Fitting a nanobody to Maribacter chorismate mutase

The target is chorismate mutase from Maribacter: MQTEAVYSSDLTFNLEIWKRELKFHLSELDMFQKKLEEIAGREDNGQSSLDLENFQNRILIERDAIGKLLHRCRAKLGNLHSADHYKNIDGQVQYEKRPLYDDLKHYIKLHYDFKEDIMEFFLKWL

The starting binder is a nanobody of 114 residues: QVQLVETGGGLVQPGGSLRLSCTASGFTSSNSIVTWYRQAPGKQRELVAVILVVFDVTNYTDSVRGRFTISRDNTKNMVYLQMNSLKPEDTAVYYCNVNSGRSWGQGTQVTVSS

The two are predicted to dock like this:
Amino acid sequence: MQTEAVYSSDLTFNLEIWKRELKFHLSELDMFQKKLEEIAGREDNGQSSLDLENFQNRILIERDAIGKLLHRCRAKLGNLHSADHYKNIDGQVQYEKRPLYDDLKHYIKLHYDFKEDIMEFFLKWL
Amino acid sequence: QVQLVETGGGLVQPGGSLRLSCTASGFTSSNSIVTWYRQAPGKQRELVAVILVVFDVTNYTDSVRGRFTISRDNTKNMVYLQMNSLKPEDTAVYYCNVNSGRSWGQGTQVTVSS
């Protein structure tokens, strides 16, 4: 297990920014879901039913992934709060950074690819 | 362009098992979503199982939940569909798909009959 010495305030700042990004992506998924439901209600679209199922499935998967990432961010923040009670505020703490950061980076790329796909699908309905 | 090859299909008796494999050029270990679909004769293609490898997130259509398991070998660019307790209604051509690809391979035939 590799850890790095970092300032508690810097780690808190980064984790809070990531939480904000993840919550914003949840709101985007809500908007996409509502539009997919609107499109699914139209009678003229038998050929797009697999696309609709695929996009709805992708939204379900991304919500689950975001939930797991949010949980991990909150757990790290909770650990920082507990450590601060034993040490001076904004002291350095040992932090295993790479697994969570790597997963956050991978999620962001996955979300961006999804947005391109679903927005292109929405254009077909103009 | 991702090219997809499905293997592992065959003829099996009800209650039997098969393991399907999906191999794709251009897999990355970091951000792949792999979805298995199936299409029975005269029916529309339907979703069977999906995996987002990085987060260990899976989902299944209700008719296969508990019987099928989607997984990936972390050391290879392969995704598997383990199919247990097979039923005649599972008879179909099975396809895998990676990420935003709209291209389909030839699929692999699974036939469940006594």
């Amino acid at each position: 297990m590799q850890t790095e010495a970092v300032y508690s305030s810097d780690l808190t700042f980064n984790l809070e920014i990531w939480k904000r990004e993840l919550k914003f992506h949840l709101s985007e998924l809500d908007m996409f879901q509502k539009k997919l439901e609107e499109i699914a209600g139209r009678e003229d679209n038998g050929q797009s039913s697999l696309d609709l199922e695929n996009f709805q499935n992708r939204i379900l998967i991304e919500r689950d992934a975001i939930g797991k990432l949010l949980h991990r961010c909150r757990a790290k923040l909770g650990n920082l709060h507990s450590a601060d009670h034993y040490k001076n505020i904004d002291g350095q703490v040992q932090y295993e950074k790479r697994p969570l950061y790597d997963d956050l980076k991978h999620y962001i790329k996955l979300h961006y690819d999804f947005k391109e796909d679903i927005m292109e699908f929405f254009l077909k309905w103009l | 362009q991702v090219q997809l090859v499905e293997t592992g299909g065959g003829l099996v008796q009800p209650g039997g098992s098969l393991r399907l494999s999906c191999t794709a050029s251009g897999f990355t270990s970091s951000n792949s979503i792999v979805t298995w679909y199936r299409q029975a004769p005269g029916k529309q293609r339907e979703l069977v199982a999906v995996i987002l490898v990085v987060f260990d997130v899976t989902n299944y259509t209700d008719s296969v939940r508990g019987r099928f398991t989607i997984s990936r070998d972390n050391t290879k660019n392969m995704v598997y569909l383990q199919m247990n307790s097979l039923k005649p209604e599972d008879t179909a051509v099975y396809y895998c798909n990676v990420n935003s690809g709209r291209s389909w391979g030839q699929g692999t035939q699974v036939t469940v009959s006594s």

The site on the target is almost entirely helical. It mixes nonpolar residues such as Leu50, Ile61, Ala65 and Leu110 with polar and charged ones such as Asn57, Lys68, Asp103 and His106. Both chains are numbered sequentially, without an antibody numbering scheme.

All structures and binding outcomes here come from prediction, and none has been measured. Each trial makes substitutions in the binder and is compared with the running best, initially the starting design.

Problem: Does Leu52Asn, in the CDR2 loop, disrupt the binder's association with the target?

Solution: No, predicted association is about the same, and the starting design stays. A nonpolar side chain becomes a polar amide, but neither version settles into a reliable position on the target, so there are no contacts to compare.

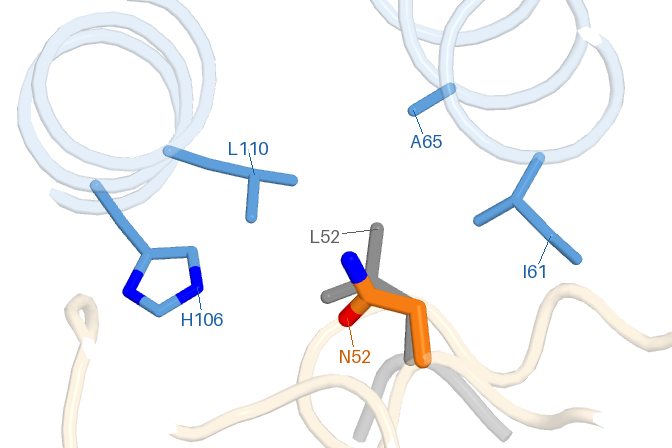
Leu52Asn, with the old side chain in gray, the new one in orange, and target Ile61, Ala65, His106 and Leu110 in blue. Dashes in these pictures mark polar contacts in a single prediction; the text goes by what most predictions agree on, which may be fewer bonds.

Problem: Does Val54Ala + Asp56Tyr, both in CDR2, push affinity up or down?

Solution: Neither direction, the prediction suggests, and the pair is dropped. Trimming one side chain and trading a negative charge for an aromatic ring still leaves the binder without a convincing placement.

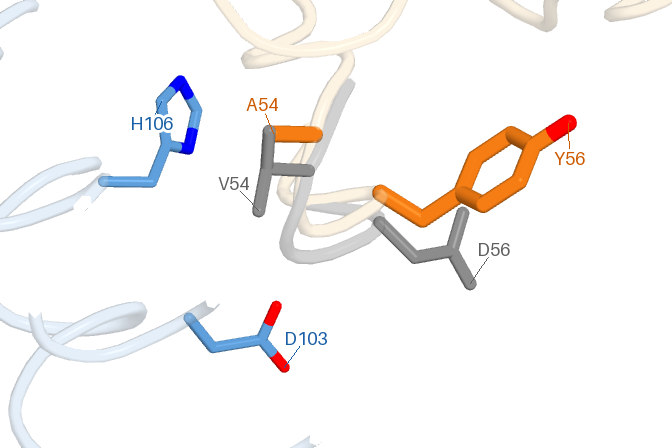
Val54Ala + Asp56Tyr, with target Asp103 and His106.

Problem: After Val54Phe, how well does this binder bind?

Solution: Better than before, by prediction, and this becomes the running best. The previously unplaced binder now has a defined position, with its Phe54 against target His106. A phenyl ring reaches farther than valine and offers histidine a broad face, which may help anchor the loop.

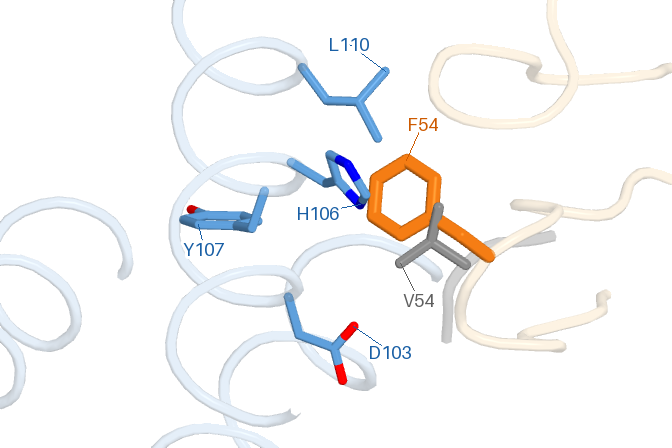
Val54Phe, with target Asp103, His106, Tyr107 and Leu110.

Problem: Does Asn31Asp + Phe54Leu, in CDR1 and CDR2 respectively, disrupt association?

Solution: No, association is predicted to improve, and both substitutions carry forward. Binder Leu54 rests on target His106 as phenylalanine did. Binder Asn31 had no consistent partner, whereas Asp31 grazes target His106 and Leu110.

Elsewhere, binder Val57 trades target Ala65 for Lys68, and binder Ile33 and Leu52 come away from target Leu110. An acid could suit the nearby histidine, but this trial cannot divide the credit between the substitutions.

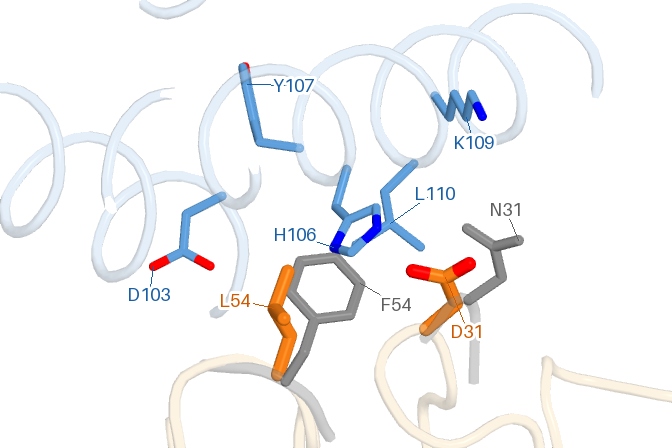
Asn31Asp + Phe54Leu, with target Asp103, His106, Tyr107, Lys109 and Leu110.

Problem: Which way does Leu52Phe + Asn59Gly, both in CDR2, move affinity?

Solution: Sharply down in the prediction, so the pair is discarded. Binder Leu52 lay against target Ile61, and binder Asn59 hydrogen-bonded to target Asn57. The variant has no dependable placement. The ring may crowd the interface and glycine removes the bonding side chain, so either could be responsible.

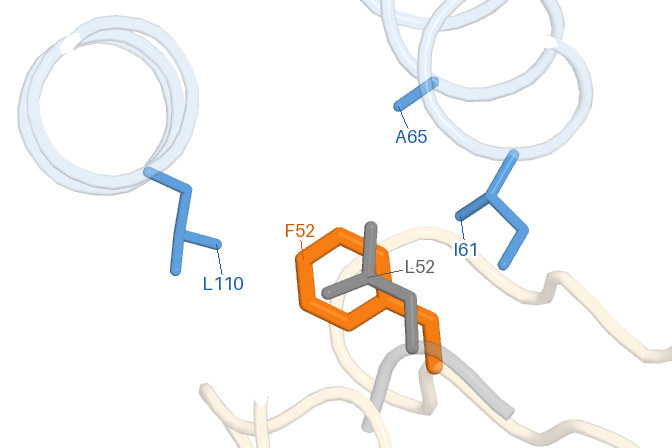
Leu52Phe, with target Ile61, Ala65 and Leu110.

Problem: With Val57Phe in CDR2, how well does the nanobody bind?

Solution: It is expected to bind far less well, and valine stays. Binder Val57 nestled among target Ile61, Asp64 and Lys68, along one side of a helix. With phenylalanine, no clear binding arrangement emerges, perhaps because the ring is too large for that space.

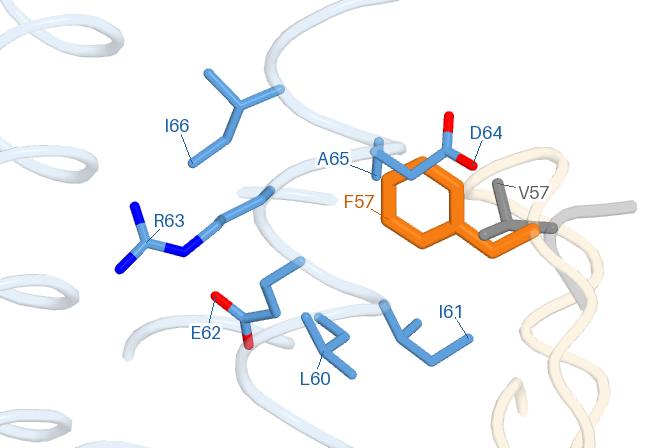
Val57Phe laid onto the earlier design's pose, with target residues Leu60 through Ile66.

Problem: Does Val50Phe + Thr58Phe, both in CDR2, disrupt association with the target?

Solution: Yes, predicted association is severely disrupted, and neither is kept. Binder Val50 sat against target Ile61, which binder Thr58 only brushed. With both rings added, the binder can no longer be placed reliably. Crowding around target Ile61 is plausible, though neither ring is tested alone.

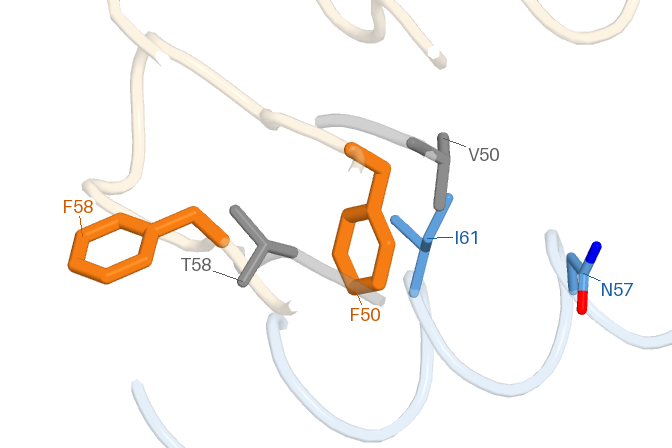
Val50Phe + Thr58Phe, with target Asn57 and Ile61.

Problem: Would you expect Phe55Ile, in CDR2, to push affinity up or down?

Solution: Down, by a large computed margin, so phenylalanine remains. Binder Phe55 spanned target Ala65, Leu69, Asp103 and Tyr107, linking helical stretches far apart in sequence. The variant finds no settled position. Isoleucine is also hydrophobic, which suggests that the ring's reach and flat shape matter.

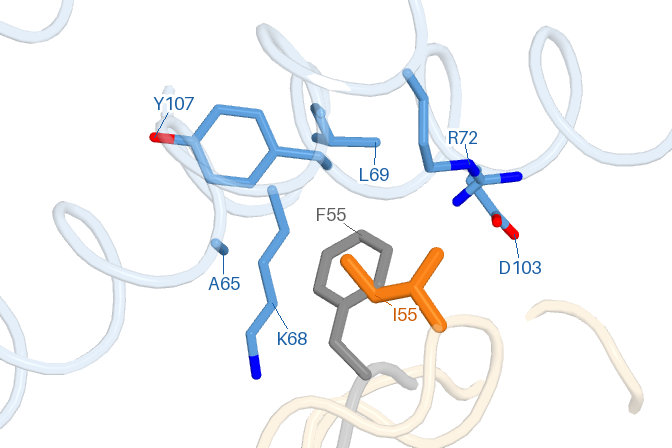
Phe55Ile, with target Ala65, Lys68, Leu69, Arg72, Asp103 and Tyr107.

Problem: After Val57Ile, how well does this binder bind?

Solution: Predicted binding is better, and Ile57 joins the running best. It keeps valine's contacts with target Ile61, Asp64 and Lys68 and adds Ala65. One extra carbon seems to fill space without the bulk of phenylalanine. Meanwhile, binder Ser30 gains a hydrogen bond to target His106, and binder Phe55 loses touch with target Tyr107.

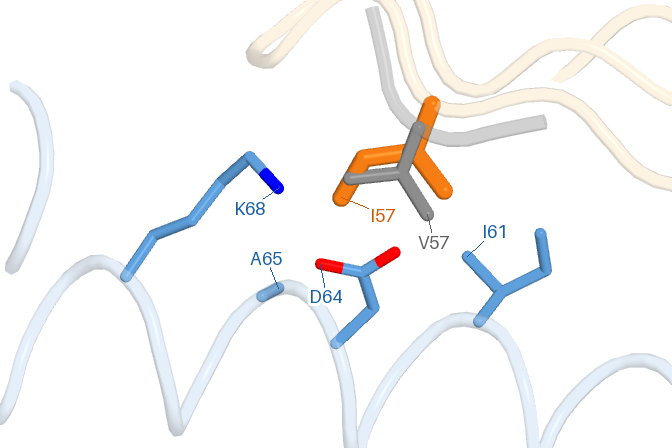
Val57Ile, with target Ile61, Asp64, Ala65 and Lys68.

Problem: Does Leu54Phe disrupt the binder's association?

Solution: Yes, modelled association suffers greatly, and leucine stays. Either side chain lies against target His106, and binder Phe55 even regains target Tyr107, so the contacts do not explain the drop. Phenylalanine beat valine here earlier, but in the present design it falls well short of leucine.

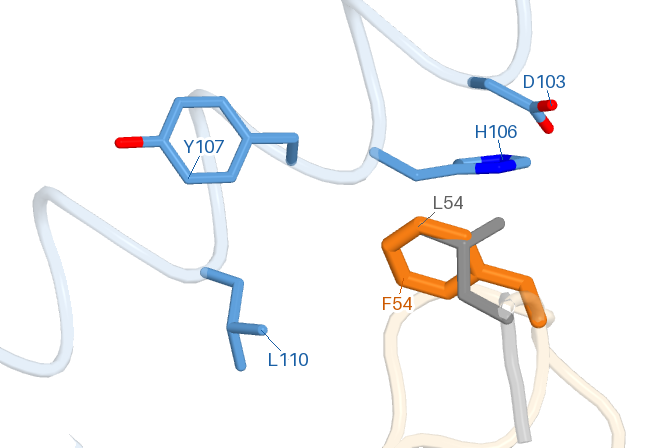
Leu54Phe, with target Asp103, His106, Tyr107 and Leu110.

Problem: Does Ile57Leu send affinity up or down?

Solution: Far down, as computed, so isoleucine is retained. Leucine still meets target Asp64, Ala65 and Lys68 but loses Ile61, and the hydrogen bond from binder Ser30 to target His106 disappears. Valine and isoleucine both branch next to the backbone, which may put nonpolar surface just where target Ile61 can use it. Leucine branches one carbon farther out.

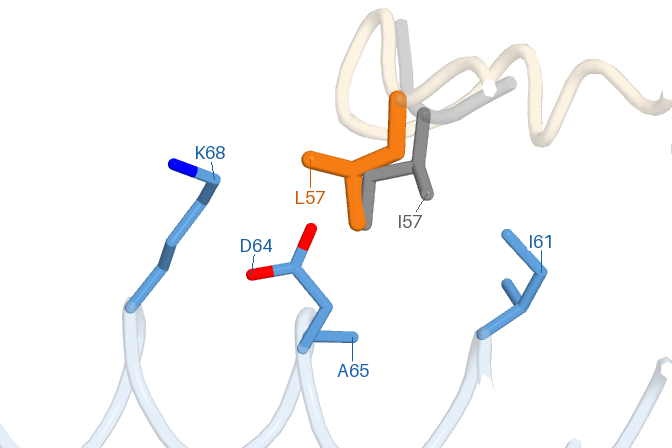
Ile57Leu, with target Ile61, Asp64, Ala65 and Lys68.

Problem: How well does the binder hold on after Asn59Ser?

Solution: Much less well in the prediction, and asparagine stays. Binder Asn59 hydrogen-bonded to target Asn57, whereas serine only skims target Ile61. Binder Ser30 also loses its bond to target His106. Serine can form hydrogen bonds, but it is probably too short to replace the amide here.

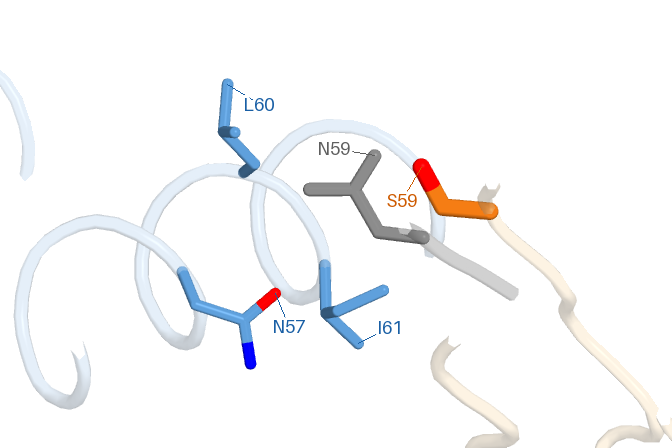
Asn59Ser, with target Asn57, Leu60 and Ile61.

Problem: Does Phe55Trp + Ile57Leu disrupt association?

Solution: Yes, the predicted disruption is large, and the pair is rejected. Binder Phe55 and Ile57 together covered target Ile61, Asp64, Ala65, Lys68, Leu69 and Asp103, while the variant has no trustworthy placement. Since Ile57Leu is very costly alone, this says little about tryptophan itself.

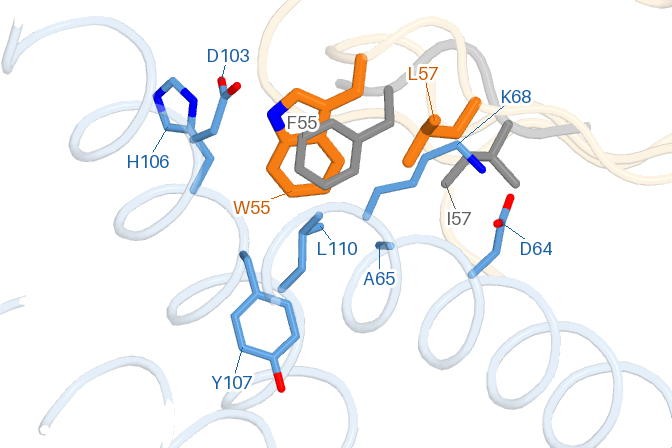
Phe55Trp + Ile57Leu, with target Asp64, Ala65, Lys68, Asp103, His106, Tyr107 and Leu110.

Problem: In your view, does Leu54Tyr raise or lower affinity?

Solution: Neither, it seems from the prediction, so leucine remains. Tyrosine keeps the contact with target His106 and both touches and hydrogen-bonds to target Asp103. Binder Phe55 regains target Tyr107, while binder Ser30 loses its bond to target His106. Tyrosine differs from phenylalanine only by a hydroxyl, so the new bond may offset whatever the ring costs.

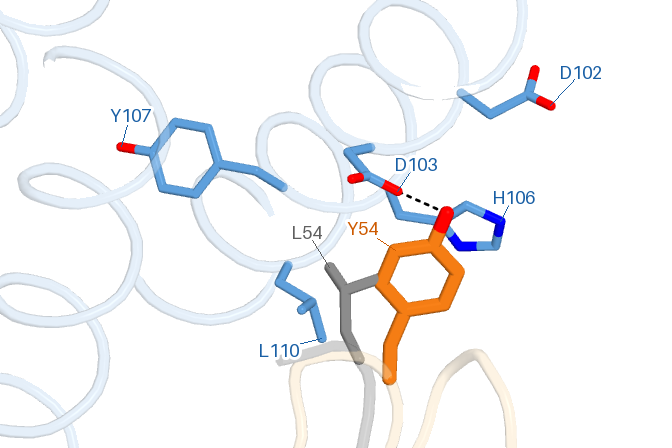
Leu54Tyr, with target Asp102, Asp103, His106, Tyr107 and Leu110.

Problem: After Phe55Leu, how well does the nanobody bind?

Solution: Less well, by prediction, and the substitution is dropped. Leucine keeps target Asp103 but gives up the ring's contacts with Ala65, Lys68 and Leu69. The binder shifts: its Trp104 meets target Leu50, its Tyr37 and Leu47 leave target Asn54, and its Ser30 no longer bonds to target His106. The ring may therefore help set the position of the whole nanobody.

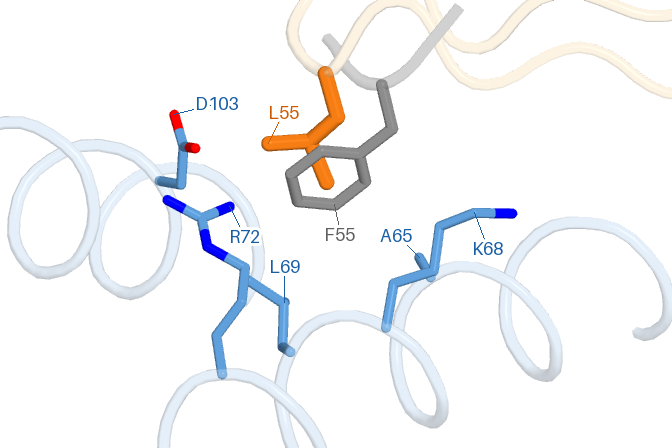
Phe55Leu, with target Ala65, Lys68, Leu69, Arg72 and Asp103.

Problem: Does Leu52Met disrupt association with the target?

Solution: No, modelled association is promoted, and Met52 enters the running best. By this stage binder Leu52 touches target Ile61 and Leu110. Methionine keeps both and adds target Ala65, probably because its longer, flexible chain can follow this nonpolar surface. The gain comes despite losing the bond from binder Ser30 to target His106, so that bond appears dispensable.

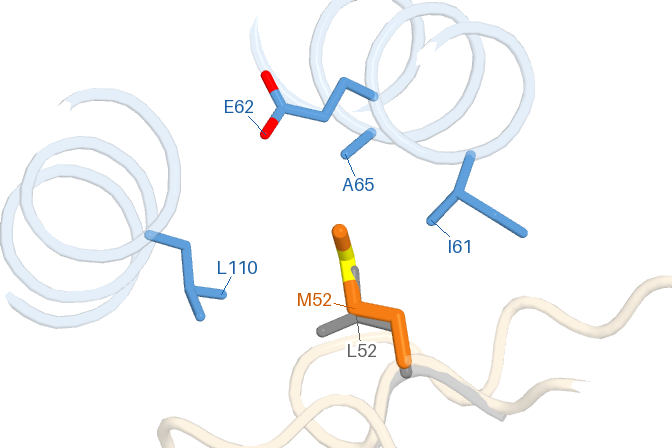
Leu52Met, with target Ile61, Glu62, Ala65 and Leu110.

Problem: Does Ile33Val + Phe55Ile, in CDR1 and CDR2 respectively, push affinity up or down?

Solution: Predicted affinity goes steeply down, and neither is kept. Binder Val33 touches target Arg58 and Leu110 just as isoleucine did. Binder Ile55 keeps target Asp103 but exchanges Ala65, Lys68 and Leu69 for His106 and Tyr107.

The binder also moves. Its Met52 reaches target Tyr107, its Thr58 forms a backbone hydrogen bond to target Lys68, and its Asn59 bonds to target Asp64. However, its framework Tyr37 leaves target Leu50 and Asn54, and its Arg45 leaves target Leu50. Phe55Ile is the likelier cause, given its effect alone, though Ile33Val may contribute.

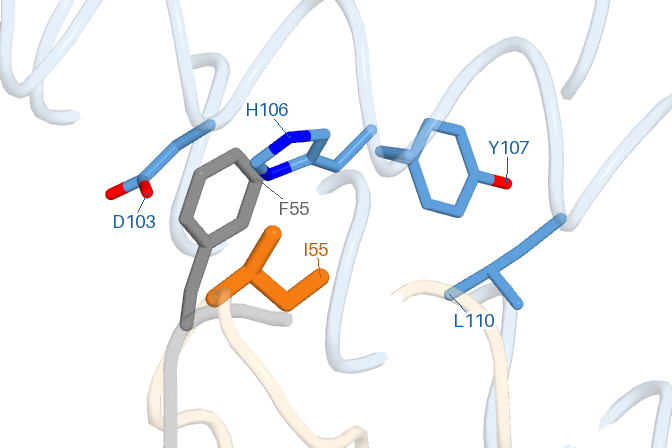
Phe55Ile, with the old binder laid onto the new pose, beside target Asp103, His106, Tyr107 and Leu110.

The best design overall carries Asn31Asp + Leu52Met + Val54Leu + Val57Ile: QVQLVETGGGLVQPGGSLRLSCTASGFTSSDSIVTWYRQAPGKQRELVAVIMVLFDITNYTDSVRGRFTISRDNTKNMVYLQMNSLKPEDTAVYYCNVNSGRSWGQGTQVTVSS

It is predicted to bind far better than the starting design, with moderate confidence in the modelled interface.

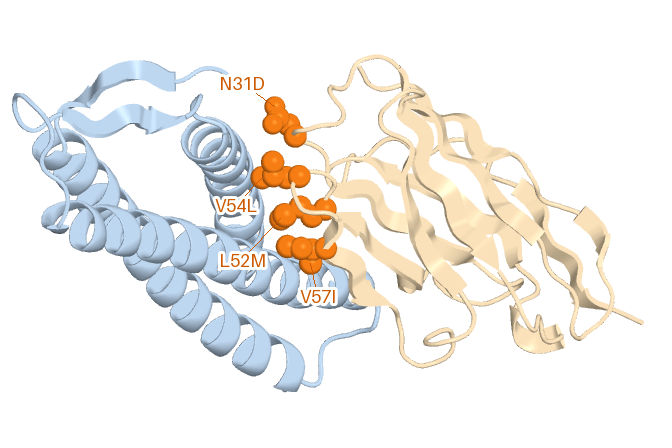
The final complex, with the target in pale blue, the binder in pale orange, and the side chains that differ from the start as orange spheres.

What does this target want from a binder? The predictions favor a closely fitted, largely nonpolar CDR2 over target Ile61, Ala65 and their neighbors. On the binder, that means flexible methionine at 52, a phenylalanine ring at 55 bridging to target Asp103, and isoleucine at 57, with compact Val50 alongside. Binder position 54, against target Asp103, His106 and Tyr107, suits leucine, with tyrosine about as good when tried.

Around this core, the favored design makes hydrogen bonds from binder Asn59 to target Asn57 and from binder Asp31 to target His106, while binder Ile33 rests on target Arg58 and Leu110. The binder's framework contributes too, with Tyr37, Arg45 and Leu47 together covering target Leu50, Glu53, Asn54 and Asn57. In CDR3, binder Arg102 sits near the similarly charged target Lys124, a possible repulsion that remains untested.

The predictions argue against replacing the binder's ring at 55 with leucine or isoleucine, shortening its Asn59, or placing phenylalanine at 54 or 57. Pairs that add phenylalanine at binder positions 50, 52 or 58 also fare poorly. Even leucine for isoleucine at 57 is disfavored, so the shape of a side chain deserves as much attention as its hydrophobicity.